Mutations in a nanobody designed against an Algoriphagus META domain protein

Target, a META domain-containing protein from an unclassified Algoriphagus: MAKNPDPKLRLTNIWKVLKVGNIENPKDYKSGEALAFEFDASAKTYFGNAGCNTIRGAIKENDGERLLLGPGMSTMMACPNMEAENEIKQALEAARSYQIQSNTLSLQDSVGNTLMTFQAID

Starting nanobody (VHH): EVQLVESGGGVVQPGGSLRLSCVASRILVSDTYMAWYRQTPGNQRDWLATIFPIGKALYADSVKGRFTVSRDNAKNTVYLQMNSLRPEDTALYYCRDKWGDYWGQGTLVTVSS

In silico complex, binder last:
């Protein structure tokens, strides 16, 4: 692949959730599974584990700074603790921009507050 | 219907290696999140590793550096290479299609001298 300096392509990766709202290092409550999302800037899709359910949806806008995600389609399991999943769903819906610095992805709302942070996986 | 069949379990000495296989039918392992879990009696299934559609993998801290997940798309098979095995790795090992929520029936790994 030719090297592409296009900044919006840096979003294409698998991103482990580090923090959402006030929840640090969230994991699946029963299995201990780390929560991770794949963003694919070329296919304009996202897909991930929100804790109890998986979520998928579209990337409606991405210019390397601006971000708009379409509504998520999720599986419908009920779990004893839905707090991380609810925070993740809210953050994905509220996201309006992102920033990648080193291997950390941050999603921000319309006024620049950080909603979620992630670490790129190997 | 989707079927996942694990194999490759057995008895191995501490420090040894095993490679587990998970053969899938009626789904493509490259189009979904495939994951490995293990279970000991009286406990919930513990997540070990996920291989994502793009081919990257994520591991639980307890197995990182010792276990490697991979896949062969032509054989529609996901593997778990387990090295430096310890007695605490003794468990029933399951693969799972995370999107469809399908599980295999498991393959037993026993690590003992």

Residues are numbered sequentially along each chain, not by an antibody scheme. The target site spans strand residues, including Ile14, Glu38 and Phe47, a loop from Lys30 to Ala34, and the C-terminal Ile121 and Asp122. All three binder CDRs and part of the framework contact it.

All structures and binding changes here are computed predictions, not measurements. Each round mutates the incumbent, the best binder so far.

Round 1. Lys56Arg alters a CDR2 residue that hydrogen-bonds to target Asn13 and contacts Ile14, Ile121 and Asp122. Predicted affinity rises, and the variant becomes the incumbent. Arginine keeps the Asn13 bond and Ile121 contact, while binder residues 53 and 54 newly engage target Glu38. The benefit may come from how the whole loop settles.

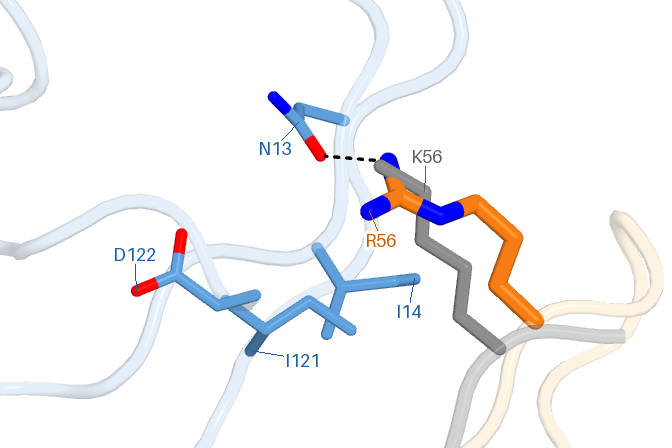
Lys56Arg beside target Asn13, Ile14, Ile121 and Asp122, with the old side chain gray, the new one orange and target residues blue. These views use one predicted model apiece and draw its polar contacts as dashes; some don't hold up in repeat predictions, and the text doesn't count them.

Round 2. Ile54Leu and Leu58Met come together in CDR2, where Ile54 meets target Ile14 and Glu38, and Leu58 meets Ile121. The pair is predicted to improve binding and is kept. Leu54 holds Glu38, Met58 additionally reaches target Ala34 and Ala36, and binder Arg56 bonds to the target's Ile121 backbone. Broader nonpolar contact may help, but this round cannot separate the mutations.

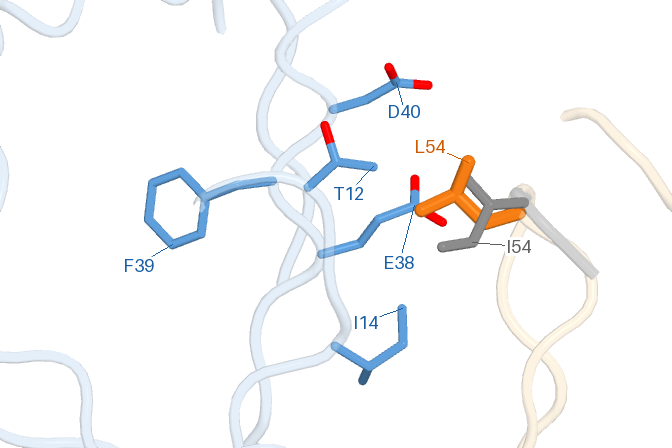
Ile54Leu with target Thr12, Ile14 and Glu38.

Round 3. Leu54Gly is paired with Ala57Val. Leu54 lies against target Glu38 and makes a backbone hydrogen bond to it; Ala57 only grazes Ile121. Predicted affinity falls sharply. Gly54 has no persistent contact, Val57 remains peripheral, and binder Phe52 and Pro53 lose Glu38. The missing leucine side chain is a plausible cause, though valine may contribute.

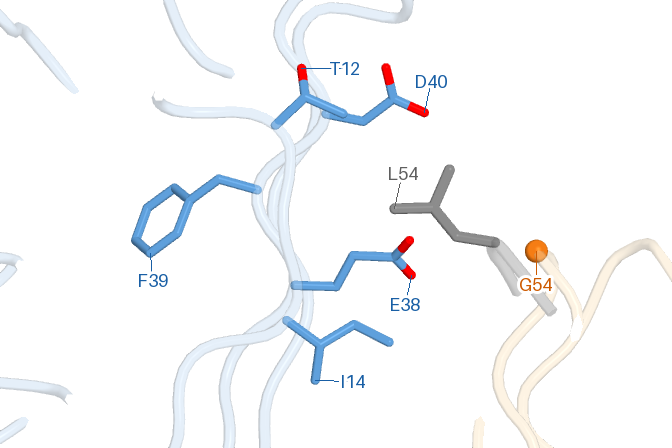
Leu54Gly with target Thr12, Ile14 and Glu38.

Round 4. Pro53Ser replaces a CDR2 ring resting on target Glu38 and Phe47. The mutation is expected to hurt. Serine makes a backbone hydrogen bond to Glu38 but leaves Phe47, and binder Tyr33 switches bonding partners. The new bond apparently does not repay the lost packing.

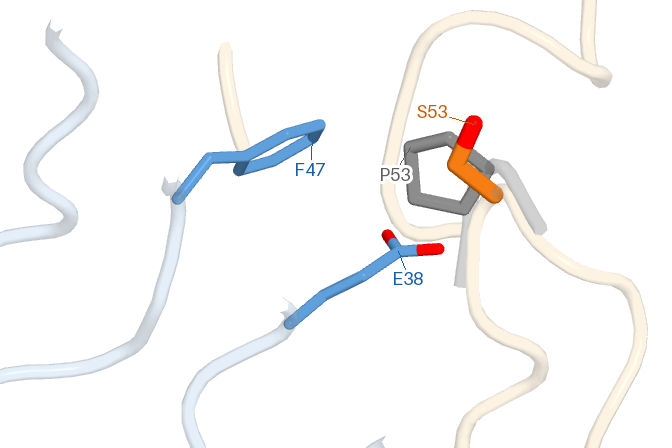
Pro53Ser with target Glu38 and Phe47.

Round 5. Leu54His changes only the residue that both lies against and backbone-bonds to target Glu38. It is computed to be strongly unfavorable. The binder can no longer be placed reliably, so contacts offer no explanation; a polar ring may fit poorly where an aliphatic chain sat.

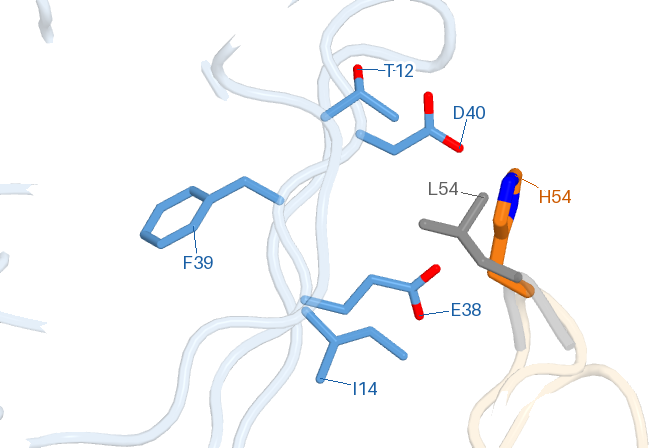
Leu54His with target Thr12, Ile14 and Glu38.

Round 6. Tyr33His alters a CDR1 residue that covers target Phe47, Gly48 and Asn49 and bonds to the backbones of Ala36 and Asn49. Predicted affinity rises, giving a new incumbent. Histidine bonds to the Phe47 backbone and still touches Phe47 and Gly48, while binder Leu54 gains target Thr12, Asn13 and Ile14. The smaller ring may let CDR2 sit closer.

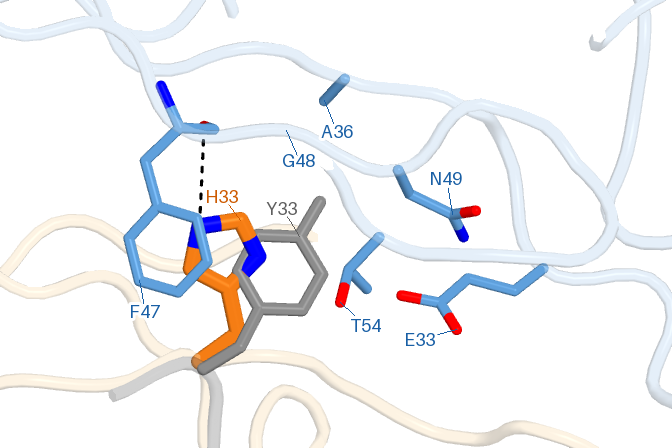
Tyr33His with target Ala36, Phe47, Gly48 and Asn49.

Round 7. Met58Leu restores the starting residue in place of a methionine spanning target Ala34, Ala36 and Ile121. It is predicted to impair binding severely. Leucine meets Ile121 and Asp122 but neither alanine. The binder shifts, and despite new salt bridges elsewhere, its His33 loses target Phe47 and Gly48. Methionine's longer, unbranched chain probably helps hold the pose.

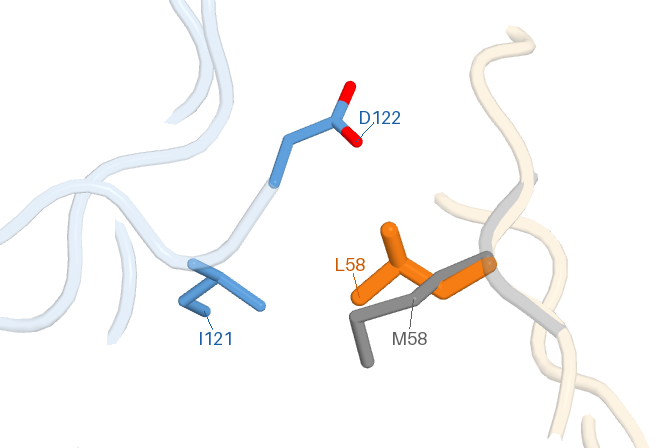
Met58Leu with target Ile121 and Asp122, the incumbent overlaid on the variant's pose.

Round 8. Arg56Leu replaces a binder residue that now bonds to target Asn13 and the Ile121 backbone, touches Ile14 and forms a salt bridge with Asp122. This is expected to hurt greatly. No dependable binding geometry emerges, plausibly because leucine's side chain can supply neither hydrogen bonds nor charge.

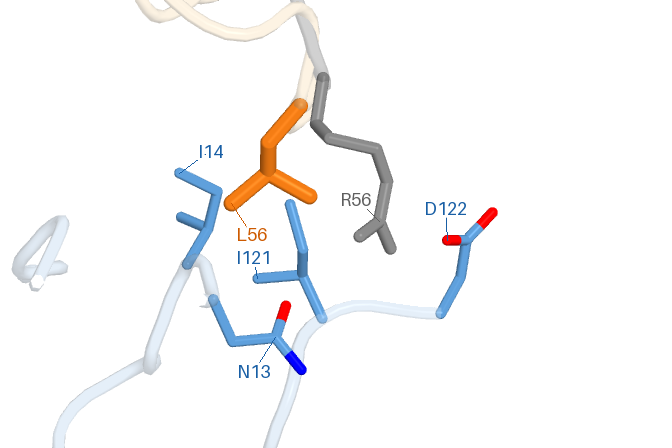
Arg56Leu with target Asn13, Ile14, Ile121 and Asp122, overlaid on the incumbent's pose.

Round 9. Leu54Ile returns to the starting isomer at a position now touching target Thr12, Asn13, Ile14 and Glu38. Predicted affinity falls steeply. Isoleucine keeps all but Thr12, yet binder Trp47 loses its backbone bond to target Ser31, and binder Lys64 takes over the Asp122 salt bridge from Arg56. Branching nearer the backbone may disturb the fit, although the local changes seem small for such a loss.

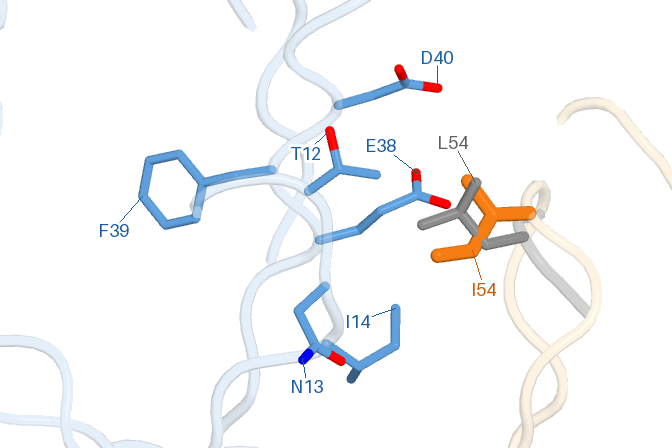
Leu54Ile with target Thr12, Asn13, Ile14 and Glu38.

Round 10. Phe52Trp enlarges a CDR2 ring set against target Ile14 and Ala36. The result is computed to be highly unfavorable. The modelled arrangement is too uncertain to interpret, but the indole may be too bulky for this space.

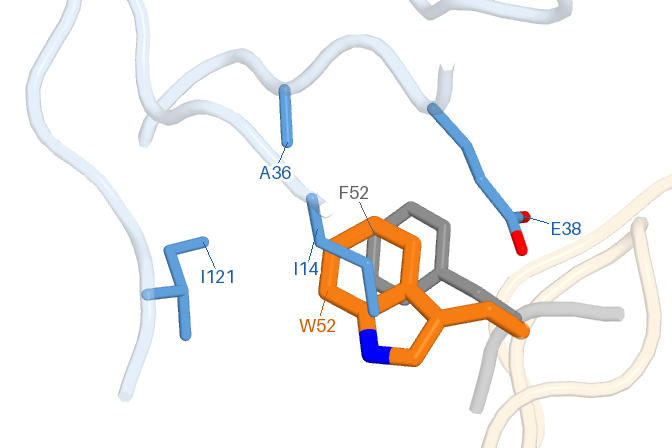
Phe52Trp with target Ile14, Ala36, Glu38 and Ile121.

Round 11. His33Glu is combined with Lys98Leu. His33 contacts target Phe47 and Gly48, and Lys98 in CDR3 forms a salt bridge with target Glu33. Together they are predicted to impair binding badly, and the binder's position becomes uncertain. Both make it more negative opposite an acidic surface, but their effects are not separated here.

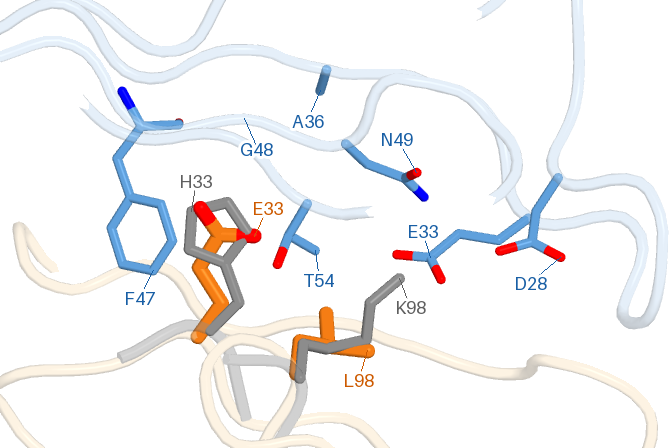
His33Glu and Lys98Leu with target Glu33, Phe47 and Gly48, overlaid on the incumbent's pose.

Round 12. His33Phe and Phe52Leu alter the residues facing target Phe47 and Gly48, and Ile14 and Ala36, respectively. Predicted affinity falls far below the incumbent's. No trustworthy complex results; losing histidine's hydrogen bond, losing the ring at 52, or both could be responsible.

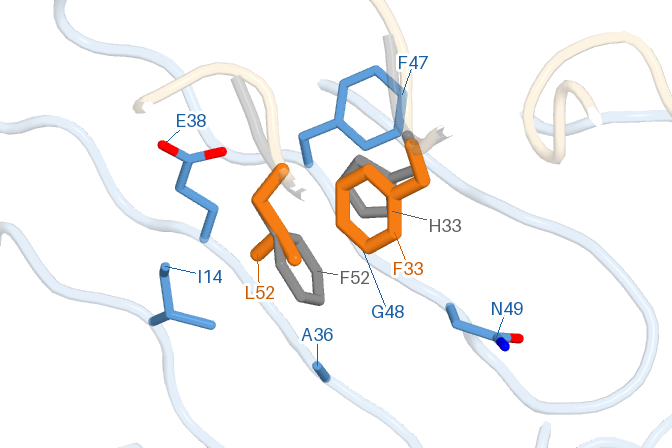
His33Phe and Phe52Leu with target Ile14, Ala36, Phe47 and Gly48.

Round 13. Arg56Asp reverses the binder charge that serves target Asn13, Ile121 and Asp122. It is expected to hurt substantially. Aspartate touches only Ile14, and the binder's bonds to the target's Phe47 and Ser31 backbones disappear. As with leucine, a long hydrogen-bond donor is missing, and Asp122 may also repel the acid.

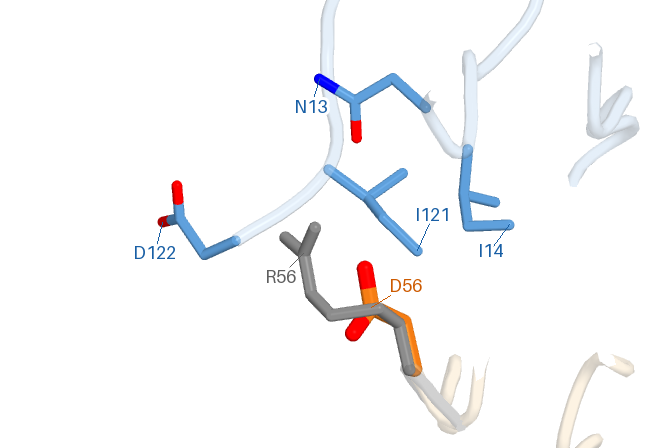
Arg56Asp with target Asn13, Ile14, Ile121 and Asp122.

Round 14. Pro53Arg accompanies Lys98Leu, replacing the proline against target Glu38 and Phe47 and the lysine paired with Glu33. The combination is computed to be very unfavorable. It yields no credible placement, and this round alone cannot assign the loss to either mutation.

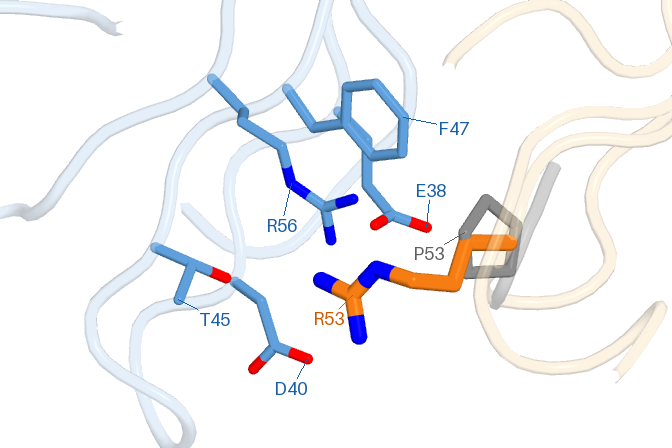
Pro53Arg with target Glu38, Asp40, Phe47 and Arg56, overlaid on the incumbent's pose.

Round 15. Asp31Val and Thr32Arg change two CDR1 residues that only brush target Phe47, with Asp31 also near target Arg56. Predicted affinity falls heavily, and the binding mode is unresolved. Such faint original contacts do not explain the result.

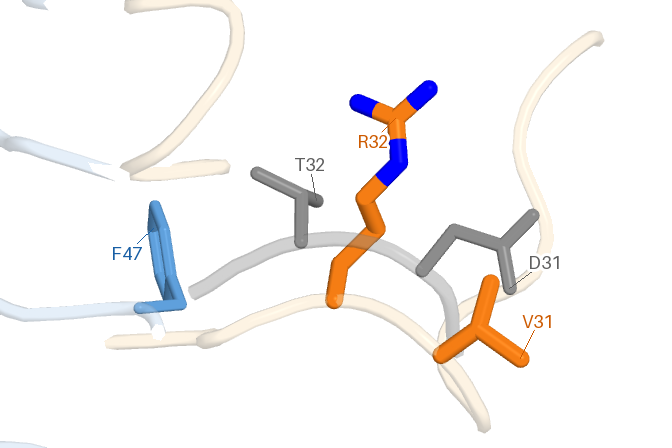
Asp31Val and Thr32Arg with target Phe47.

Round 16. Pro53Arg alone replaces the proline against target Glu38 and Phe47. It is expected to help and is carried forward. Like serine, arginine makes a backbone bond to Glu38, but it also keeps Phe47, and binder His33 now bonds to Glu38. These contacts apparently outweigh the like charge of nearby target Arg56 and the loss of the salt bridge to Asp122. This implicates Lys98Leu in round 14.

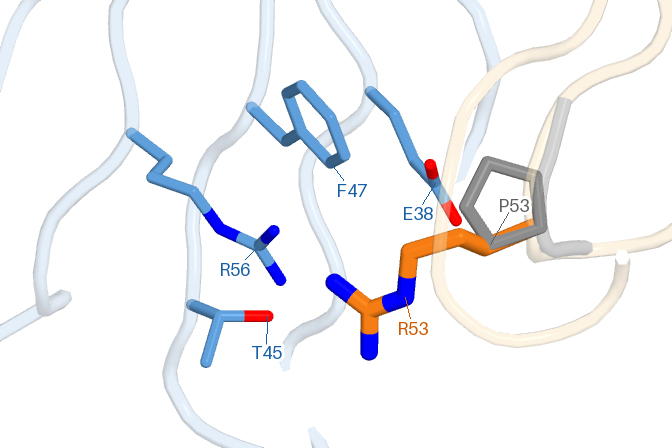
Pro53Arg with target Glu38, Thr45, Phe47 and Arg56.

Round 17. His33Trp enlarges the ring that bonds to target Glu38 and touches Phe47. It is predicted to impair binding. Tryptophan keeps both and adds Ala36, Gly48 and Asn49, but binder Trp47 loses target Ser31 and binder Phe52 loses Glu38. The extra bulk seems to gain local contact at other residues' expense.

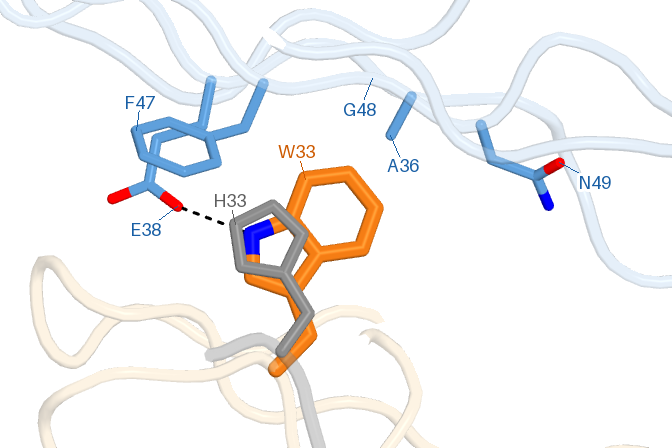
His33Trp with target Ala36, Glu38, Phe47, Gly48 and Asn49.

Round 18. Thr32Ile changes a CDR1 residue in marginal contact with target Phe47. Predicted affinity falls markedly. Isoleucine finds no stable partner, binder Phe52 loses target Glu38, and binder Arg53 leaves Phe47 for Glu38 and a salt bridge with Asp40. Thr32 may act indirectly, by supporting the neighboring loop.

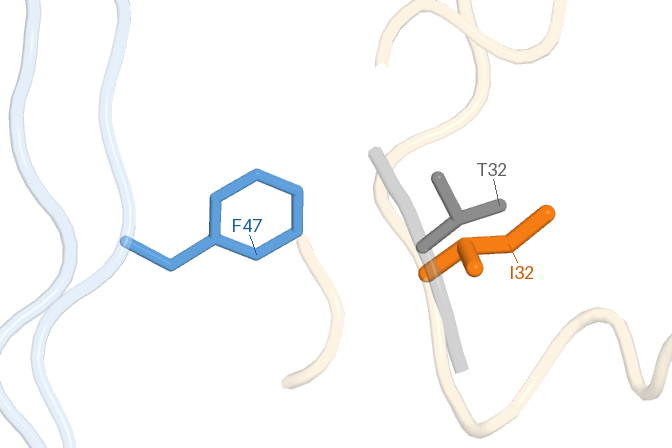
Thr32Ile with target Phe47.

Round 19. His33Glu alone replaces the histidine engaging target Glu38 and Phe47. It is computed to be strongly unfavorable. The glutamate still touches Phe47 but sits close to Glu38, while binder Arg53 loses target Phe47 and Leu54 loses Thr12. Repulsion in place of a hydrogen bond is the likely cause.

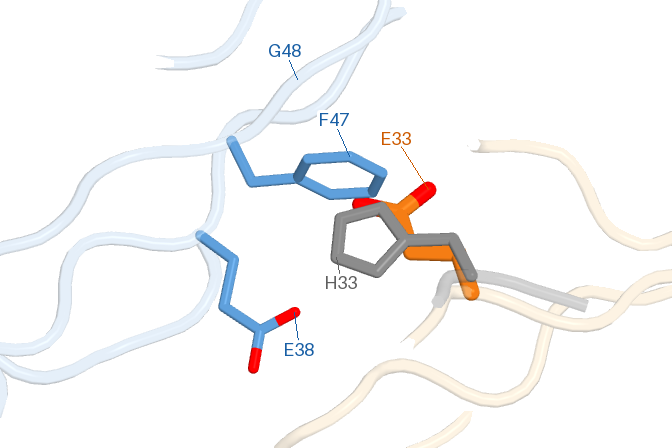
His33Glu with target Glu38, Phe47 and Gly48.

The best design is the round 16 incumbent, carrying Tyr33His, Pro53Arg, Ile54Leu, Lys56Arg and Leu58Met. Its interface is modelled with confidence, and it is predicted to bind far better than the start.

Final sequence: EVQLVESGGGVVQPGGSLRLSCVASRILVSDTHMAWYRQTPGNQRDWLATIFRLGRAMYADSVKGRFTVSRDNAKNTVYLQMNSLRPEDTALYYCRDKWGDYWGQGTLVTVSS

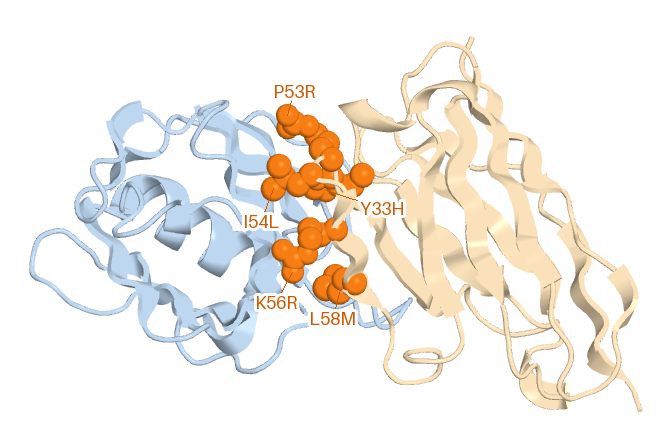
The final complex, with the target pale blue, the binder pale orange and side chains that differ from the start as orange spheres.

The predictions favor a binder whose CDR2 fits closely around target Ile14 and Glu38. That means phenylalanine at 52, a residue at 53 that keeps contact with target Phe47 (arginine does best), and leucine at 54. Position 56 favors a long, positive hydrogen-bond donor for target Asn13 and the Ile121 backbone, and 58 favors methionine reaching Ala34, Ala36 and Ile121. In CDR1, position 33 favors a compact polar ring beside target Glu38 and Phe47, and Thr32 is best retained.

Binder Lys98 appears to need its charge opposite target Glu33. Binder Trp99, against target Phe47 and the Met73 loop, and framework Tyr37, Gln44 and Trp47, along the target's Lys30 to Glu33 stretch, also carry the interface but are untested. The predictions disfavor acids at binder positions 33 and 56, tryptophan at 33 or 52, isoleucine or histidine at 54, and new local contacts that displace those elsewhere.